Mutating a minibinder against NADPH-dependent 7-cyano-7-deazaguanine reductase

The target was a bacterial NADPH-dependent 7-cyano-7-deazaguanine reductase, an enzyme of queuosine biosynthesis.

Target sequence: MSDTTFKQYEENEDYKERSASEIRSEIKKEAPLLSFEFQEQGEGEHWVTIASPEFTAICPFSNWPDFGSVEIQYVPNKKCLELKSFKIYINSYRNVKVFHETVTEIIFADFLEAVEPKKAKIVVDMNVRGNIKTICKKYYNCLDTSN

Starting binder, 71 residues: RFGYELFSITVKTDYDDDGNPKIVTIRAIREIGEKEFEIIDARNSDGDLLEAYEVSDEVFEIAYDFLDSFN

A model of the two together, with the target as the first chain:
């Protein structure tokens, strides 16, 4: 039987756009990411790694849970991510129907908004579903030419 | 088993010189296990497609440095 149907469904841009906006709004109401003031001096880059090895969301096609991991690494500017809020935030996706690329975009956008880092990267690594595995990696670099 | 790595690199600058947007997102793809990347596109913050000349050399350098860090 053909796998072509799943490829066509994965390219539905209208679904991605509307779901992302609604998901972000709901999550912010129930489980916002929080940050706290970073008091370190401005020498060298200090990378912070935050990971959740047990990430779960719902597959939009099958209605079954997808399992994977989320890792964020960042260079703080004036704020650091508050870890209790991160745990609650990540767990809030448990019953959210979302595609892997979309959830990666949502989590990273929320993180960048809350923490406002100098640099950051995210890796969302979900377990295989169907015949193809995807790993989503995003990077943000705020190039500041003013001193 | 086959799979892909999807990359998105966003560089925010504090300048807007001729044809260079303040925020540029470059997307790339690589088959899992391969070393070479394929650039998919570059877009501004509104999602508009950018041509190569509309992306500064500095932004490209940052993007390629990040992509190469996974080799």
């Amino acid at each position: 039987m053909s796998d072509t149907t799943f490829k066509q469904y994965e390219e539905n841009e209208d679904y991605k756009e509307r779901s992302a906006s609604e998901i972000r709004s709901e999550i912010k109401k129930e489980a916002p990411l929080l940050s706290f003031e970073f008091q370190e001096q401005g020498e060298g880059e200090h990378w912070v790694t935050i990971a959740s090895p047990e990430f779960t969301a719902i597959c939009p096609f099958s209605n079954w849970p997808d399992f994977g991991s989320v890792e964020i690494q960042y260079v703080p500017n004036k704020k650091c991510l508050e870890l209790k809020s991160f745990k609650i935030y990540i767990n809030s996706y448990r019953n959210v129907k979302v595609f892997h690329e979309t959830v990666t975009e949502i989590i990273f956008a929320d993180f960048l908004e809350a923490v406002e880092p100098k640099k950051a990267k995210i890796v969302v690594d979900m377990n295989v579903r169907g015949n193809i595995k995807t790993i989503c990696k995003k990077y943000y670099n705020c190039l500041d030419t003013s001193n | 088993r086959f799979g892909y790595e999807l990359f998105s690199i966003t560089v925010k600058t504090d300048y807007d010189d001729d044809g260079n947007p303040k925020i540029v997102t470059i997307r790339a793809i690589r088959e899992i296990g391969e070393k070479e990347f394929e650039i998919i596109d570059a877009r501004n913050s509104d999602g508009d497609l950018l041509e190569a000349y509309e992306v500064s050399d500095e932004v490209f350098e940052i993007a390629y440095d990040f992509l190469d860090s996974f080799n």

The site lay along the target strand from Lys133 to Cys142 and its adjoining loops. The binder's first strand paired with it through backbone hydrogen bonds, with a binder helix alongside. Nothing was measured experimentally; all structures and binding effects were computational predictions. Each candidate was built on the best design so far and compared with it, and mutations were carried forward only where noted.

1. Tyr4Asp replaced a residue whose backbone hydrogen-bonded to target Lys133 and Ile135. It had essentially no effect on predicted binding. Aspartate kept those bonds, suggesting that this position contributed mainly through its backbone.

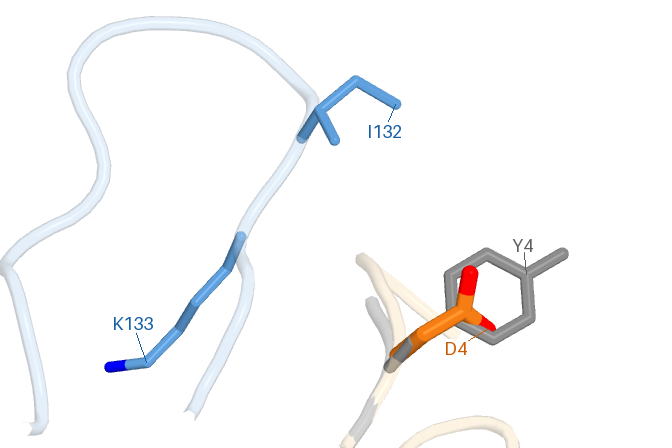
Tyr4Asp near target Ile132 and Lys133, with the old side chain gray, the new one orange and target residues blue. Only one of the repeated predictions is pictured each time, with dashes for its possible hydrogen bonds; only those that persist from model to model count as bonds in the text.

2. Phe66His changed a helix residue that lay against target Lys121 and Tyr139. Once it was made, the predicted interaction was undermined. The binder could not be placed reliably, perhaps because the smaller, more polar ring covered the tyrosine and the lysine's aliphatic stem poorly.

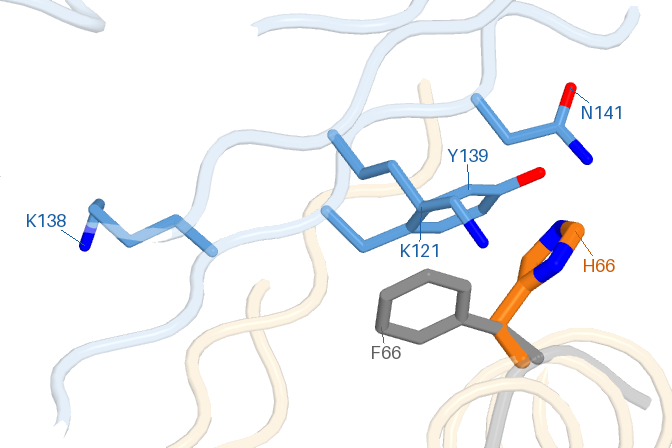
Phe66His with target Lys121, Lys138, Tyr139 and Asn141.

3. Asp14Pro altered a loop residue that hydrogen-bonded to target Thr145 but sat near the like charge of Asp144. It was expected to improve binding greatly, and was carried forward. Proline gave up the hydrogen bonds and rested against target Leu143 and Asp144. Relief of repulsion probably helped, as may a stiffer loop.

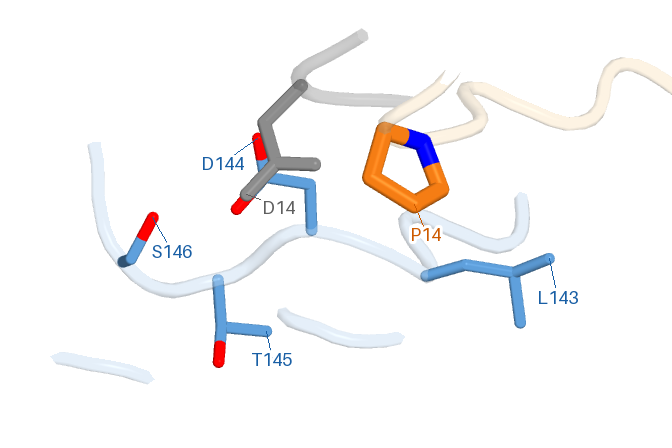
Asp14Pro with target Leu143, Asp144, Thr145 and Ser146.

4. Thr10Asp/Thr13Gly/Pro14Leu came next. Thr10 had paired with target Tyr139 and Asn141 and touched Tyr140, Thr13 had grazed Leu143, and Pro14 had met Leu143 and Asp144. This candidate bound far worse in the model, and no dependable arrangement emerged. Aspartate is a poor strand former and the other mutations could have loosened the loop, but their effects were inseparable.

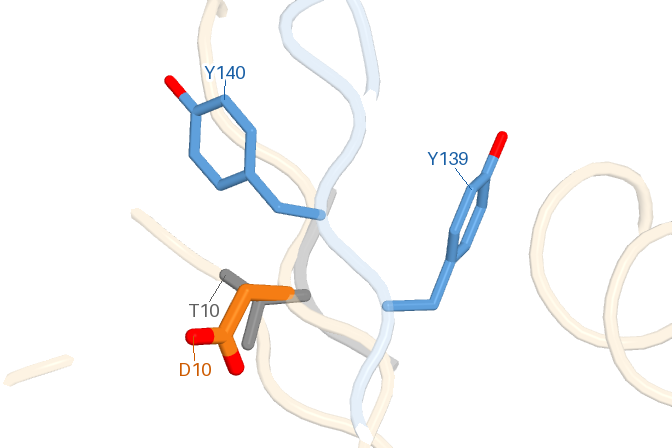
Thr10Asp with target Tyr139 and Tyr140.

5. Ile9Lys replaced a strand residue in contact with target Tyr139. The binder bearing it fell far short of the best design so far in predicted binding. Its position became uncertain, plausibly because a flexible, charged side chain had replaced a branched hydrophobe suited to both the strand and the aromatic ring.

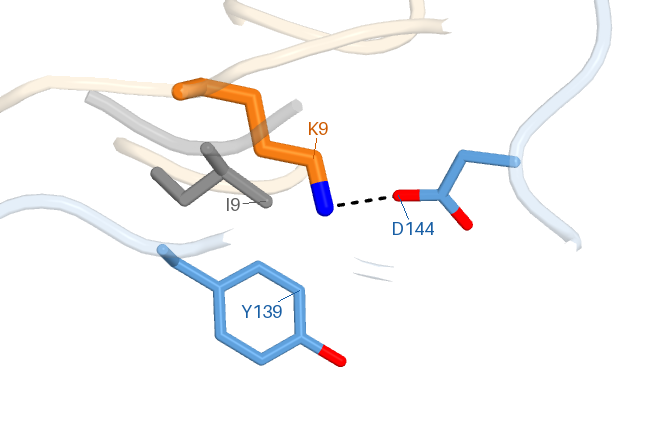
Ile9Lys with target Tyr139 and Asp144.

6. Val11Trp enlarged a strand residue that touched target Leu143. It sharply weakened predicted binding. No trustworthy complex was obtained, and the indole was probably too bulky for the space valine had filled.

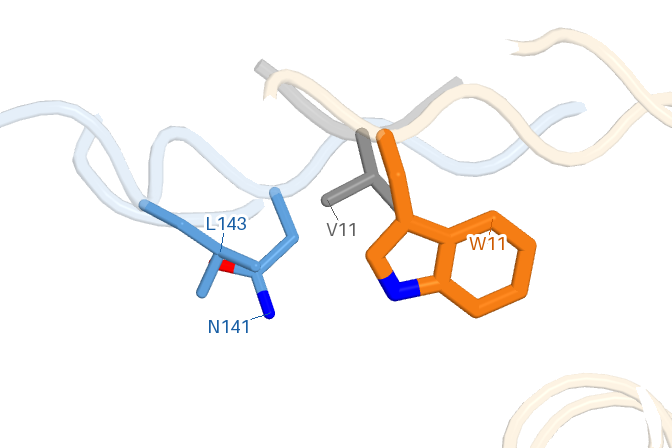
Val11Trp with target Asn141 and Leu143.

7. Tyr4Phe/Lys12Arg/Glu58Asp made three conservative swaps. Tyr4 had paired with target Lys133 and Ile135, Lys12 had paired with Asn141 and Leu143 while lying against Tyr140 and Cys142, and Glu58 had touched Leu143. With these in place, the predicted interaction was preserved at about the same level. The old contacts survived, Phe4 reached target Ile132, Arg12 added a backbone bond to Asp144, and binder Lys22 formed a salt bridge with Asp144. The extra contacts brought no clear net gain.

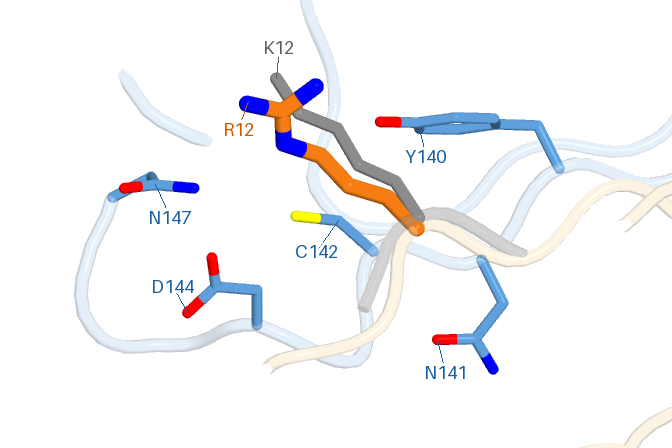
Lys12Arg with target Tyr140, Asn141, Cys142, Asp144 and Asn147.

8. Phe66Ile returned to the ring beside target Lys121 and Tyr139. It was expected to weaken binding severely. The binder had no reliable placement. Together with the histidine result, this suggested that the position needed a broad, flat ring, and that hydrophobicity alone was insufficient.

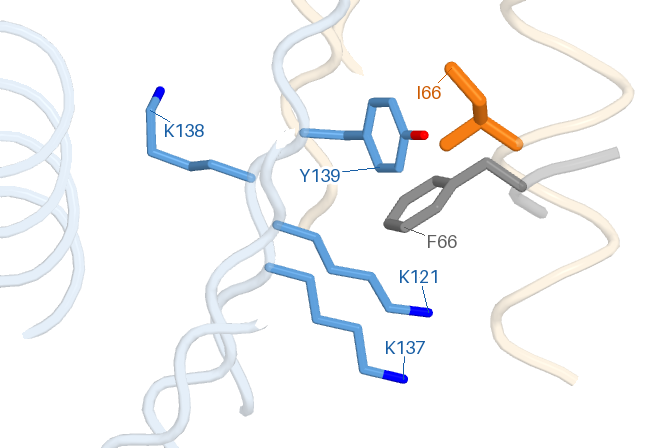
Phe66Ile with target Lys121, Lys137, Lys138 and Tyr139.

9. In Glu5Val/Ile29Leu/Glu38Leu, only Glu5 had steadily engaged the target, touching Ile135 and forming a salt bridge with Lys137. This candidate was computed to bind far worse. Val5 touched both residues without the salt bridge, while binder Leu6, Ile32 and Ile62 lost contact with target Thr134, Ile135 and Tyr139, respectively. The missing charge pair was a plausible cause, though the other mutations may have disturbed the fold.

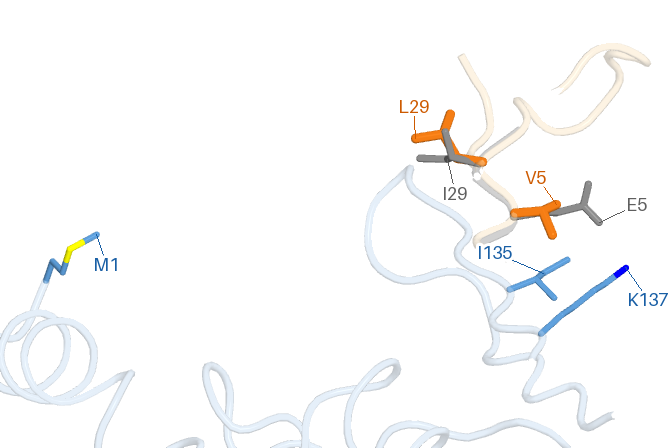
Glu5Val and Ile29Leu with target Met1, Ile135 and Lys137.

10. Lys12Met changed the side chain lying along target Tyr140 and Cys142. The binder bearing it heavily underperformed the best design so far in the prediction. Methionine kept the backbone bonds to target Asn141 and Leu143 but lost both side-chain contacts. Since arginine had retained them, a long, positive side chain seemed to suit this spot near target Asp144.

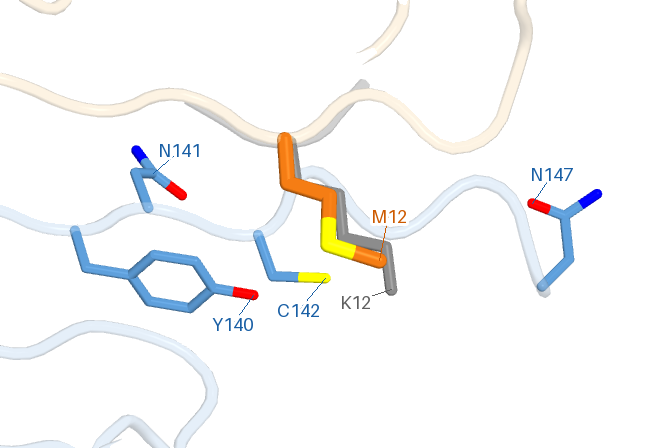
Lys12Met with target Tyr140, Asn141, Cys142 and Asn147.

11. Ile29Leu/Glu58Trp/Phe70Tyr altered one residue with no steady target contact, one touching target Leu143 and one touching Lys137. The combination greatly weakened predicted binding. The modelled complex was unreliable; tryptophan may have crowded target Leu143, but no mutation could be singled out.

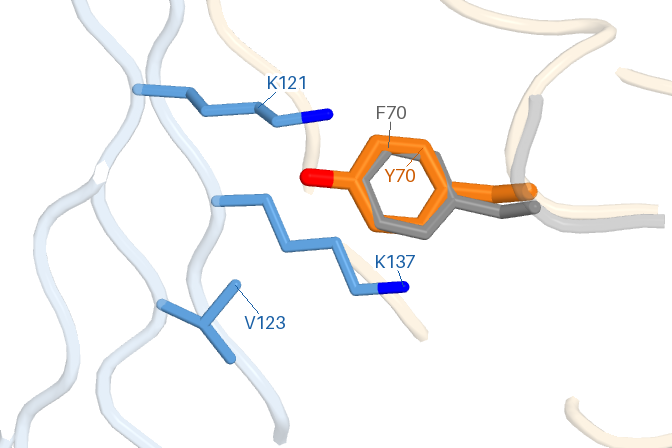
Phe70Tyr with target Lys121, Val123 and Lys137.

12. Gly3Met/Ser8Gln/Val11Leu enlarged three strand residues. Gly3 had brushed target Lys133, Val11 had touched Leu143, and Ser8 had paired with Lys137 and Tyr139 while hydrogen-bonding to Lys138. Once these were made, the predicted interaction was badly undermined. No convincing binding mode remained, consistent with crowding somewhere along the strand.

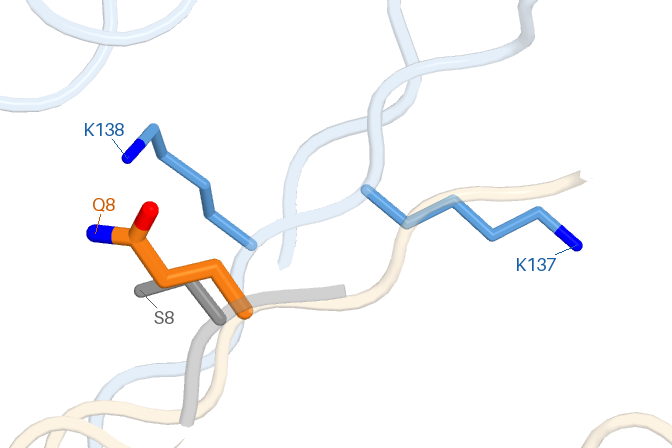
Ser8Gln with target Lys137 and Lys138.

13. Ser8Asp changed only the serine that hydrogen-bonded to target Lys138. It was expected to weaken binding. Aspartate kept the backbone pairing and traded that hydrogen bond for a salt bridge. An exposed charge pair may have been worth too little to offset aspartate's poor fit in a strand.

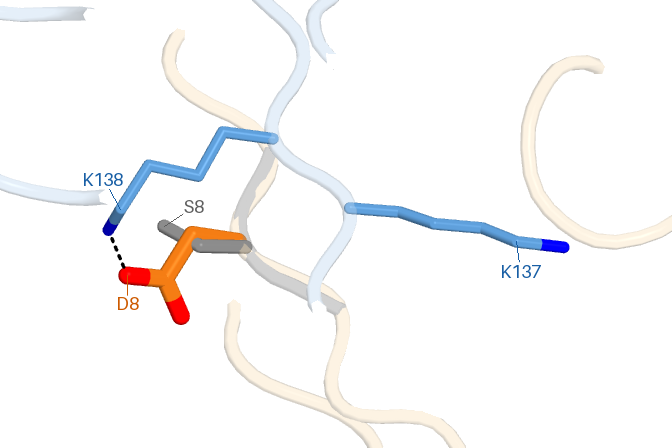
Ser8Asp with target Lys137 and Lys138.

14. Leu6Ala/Phe7Trp/Glu58Tyr followed. Leu6 had touched target Glu101 and Thr134 and paired with Ile135 and Lys137, Phe7 had lain against Lys137, and Glu58 against Leu143. This candidate bound much worse in the model, which could not settle on its position. Lost leucine packing or either larger ring could have been responsible.

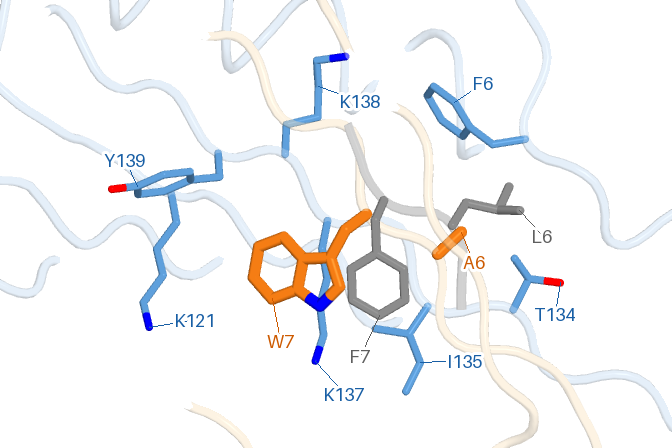
Leu6Ala and Phe7Trp with target Phe6, Lys121, Thr134, Ile135, Lys137, Lys138 and Tyr139.

15. Phe66Tyr added a hydroxyl to the ring against target Lys121 and Tyr139. The binder bearing it outperformed the best design so far in predicted binding, and the mutation was kept. Tyrosine touched the same residues, retaining the six-membered ring that histidine and isoleucine lacked. The contacts did not explain its advantage over phenylalanine.

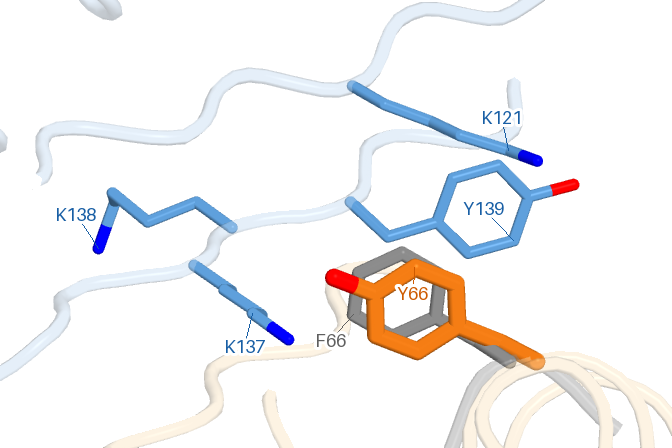
Phe66Tyr with target Lys121, Lys137, Lys138 and Tyr139.

16. In Arg1Gln/Tyr4Phe/Phe70Lys, Arg1 had made no steady contact, Tyr4 had paired with target Lys133 and Ile135, and Phe70 had touched Lys137. The combination improved predicted binding and was carried forward. Gln1 met target Lys133 and Phe4 reached Ile132. Lys70 only skimmed target Lys137, but binder Asn71 now hydrogen-bonded to it, and binder Lys22 formed a salt bridge with target Asp144. The Phe4 and Lys22 contacts had also appeared in candidate 7 without benefit, and no single mutation could be credited.

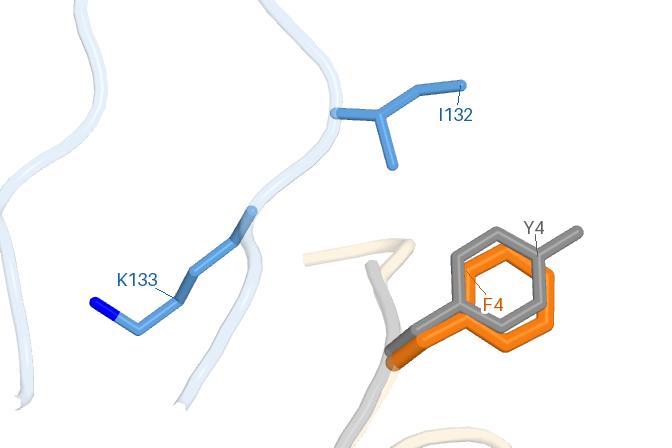
Tyr4Phe with target Ile132 and Lys133.

17. Phe2Lys replaced a residue that lay against target Ile132 and made a backbone bond to Lys133. After this mutation, the predicted interaction was about as strong as before. Lysine kept the bond and lost the Ile132 contact, which therefore seemed dispensable.

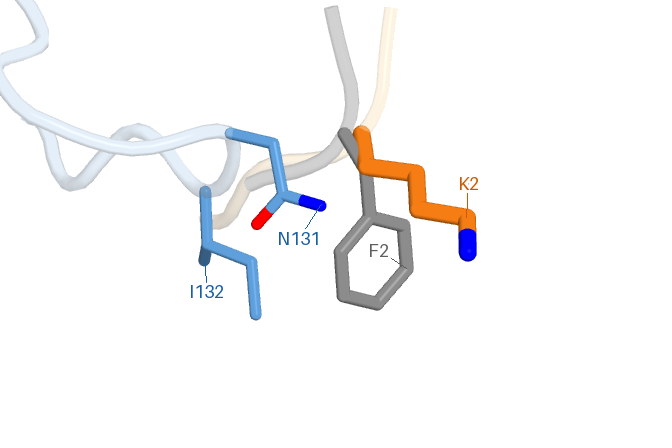
Phe2Lys with target Asn131 and Ile132.

The best design overall was candidate 16, carrying Arg1Gln/Tyr4Phe/Asp14Pro/Phe66Tyr/Phe70Lys. It was predicted to bind far better than the starting binder, with a confidently modelled interface.

Final sequence: QFGFELFSITVKTPYDDDGNPKIVTIRAIREIGEKEFEIIDARNSDGDLLEAYEVSDEVFEIAYDYLDSKN

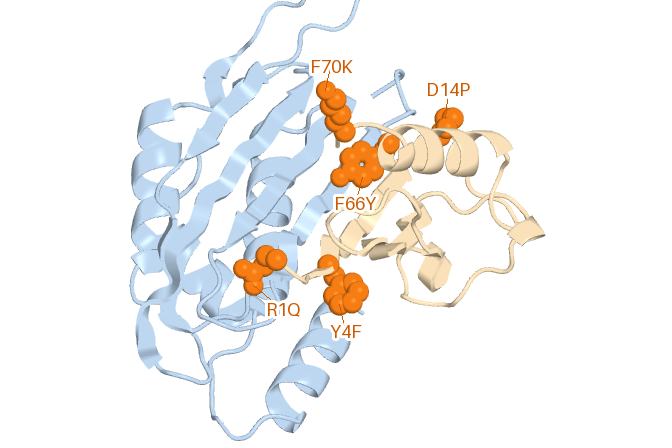
The final complex, with the target pale blue, the binder pale orange and side chains that differ from the start as orange spheres.

Taken together, the predictions favored a binder strand paired with target Lys133 through Leu143, with side chains mattering less at binder positions 2 and 4. Further along, they favored serine at 8 beside target Lys138, compact branched hydrophobes at 9 and 11 against Tyr139 and Leu143, and a long, positive side chain at 12 along Tyr140 and Cys142. Proline was preferred to aspartate at 14, near target Asp144, and position 66 called for a six-membered aromatic ring, ideally tyrosine, against Lys121 and Tyr139. Evidence for keeping binder Glu5 and Leu6, and for avoiding large rings at 58, came only from combined mutations. The clearest things to avoid were an acid at 8 or 14, lysine at 9, tryptophan at 11, methionine at 12, and histidine or isoleucine at 66.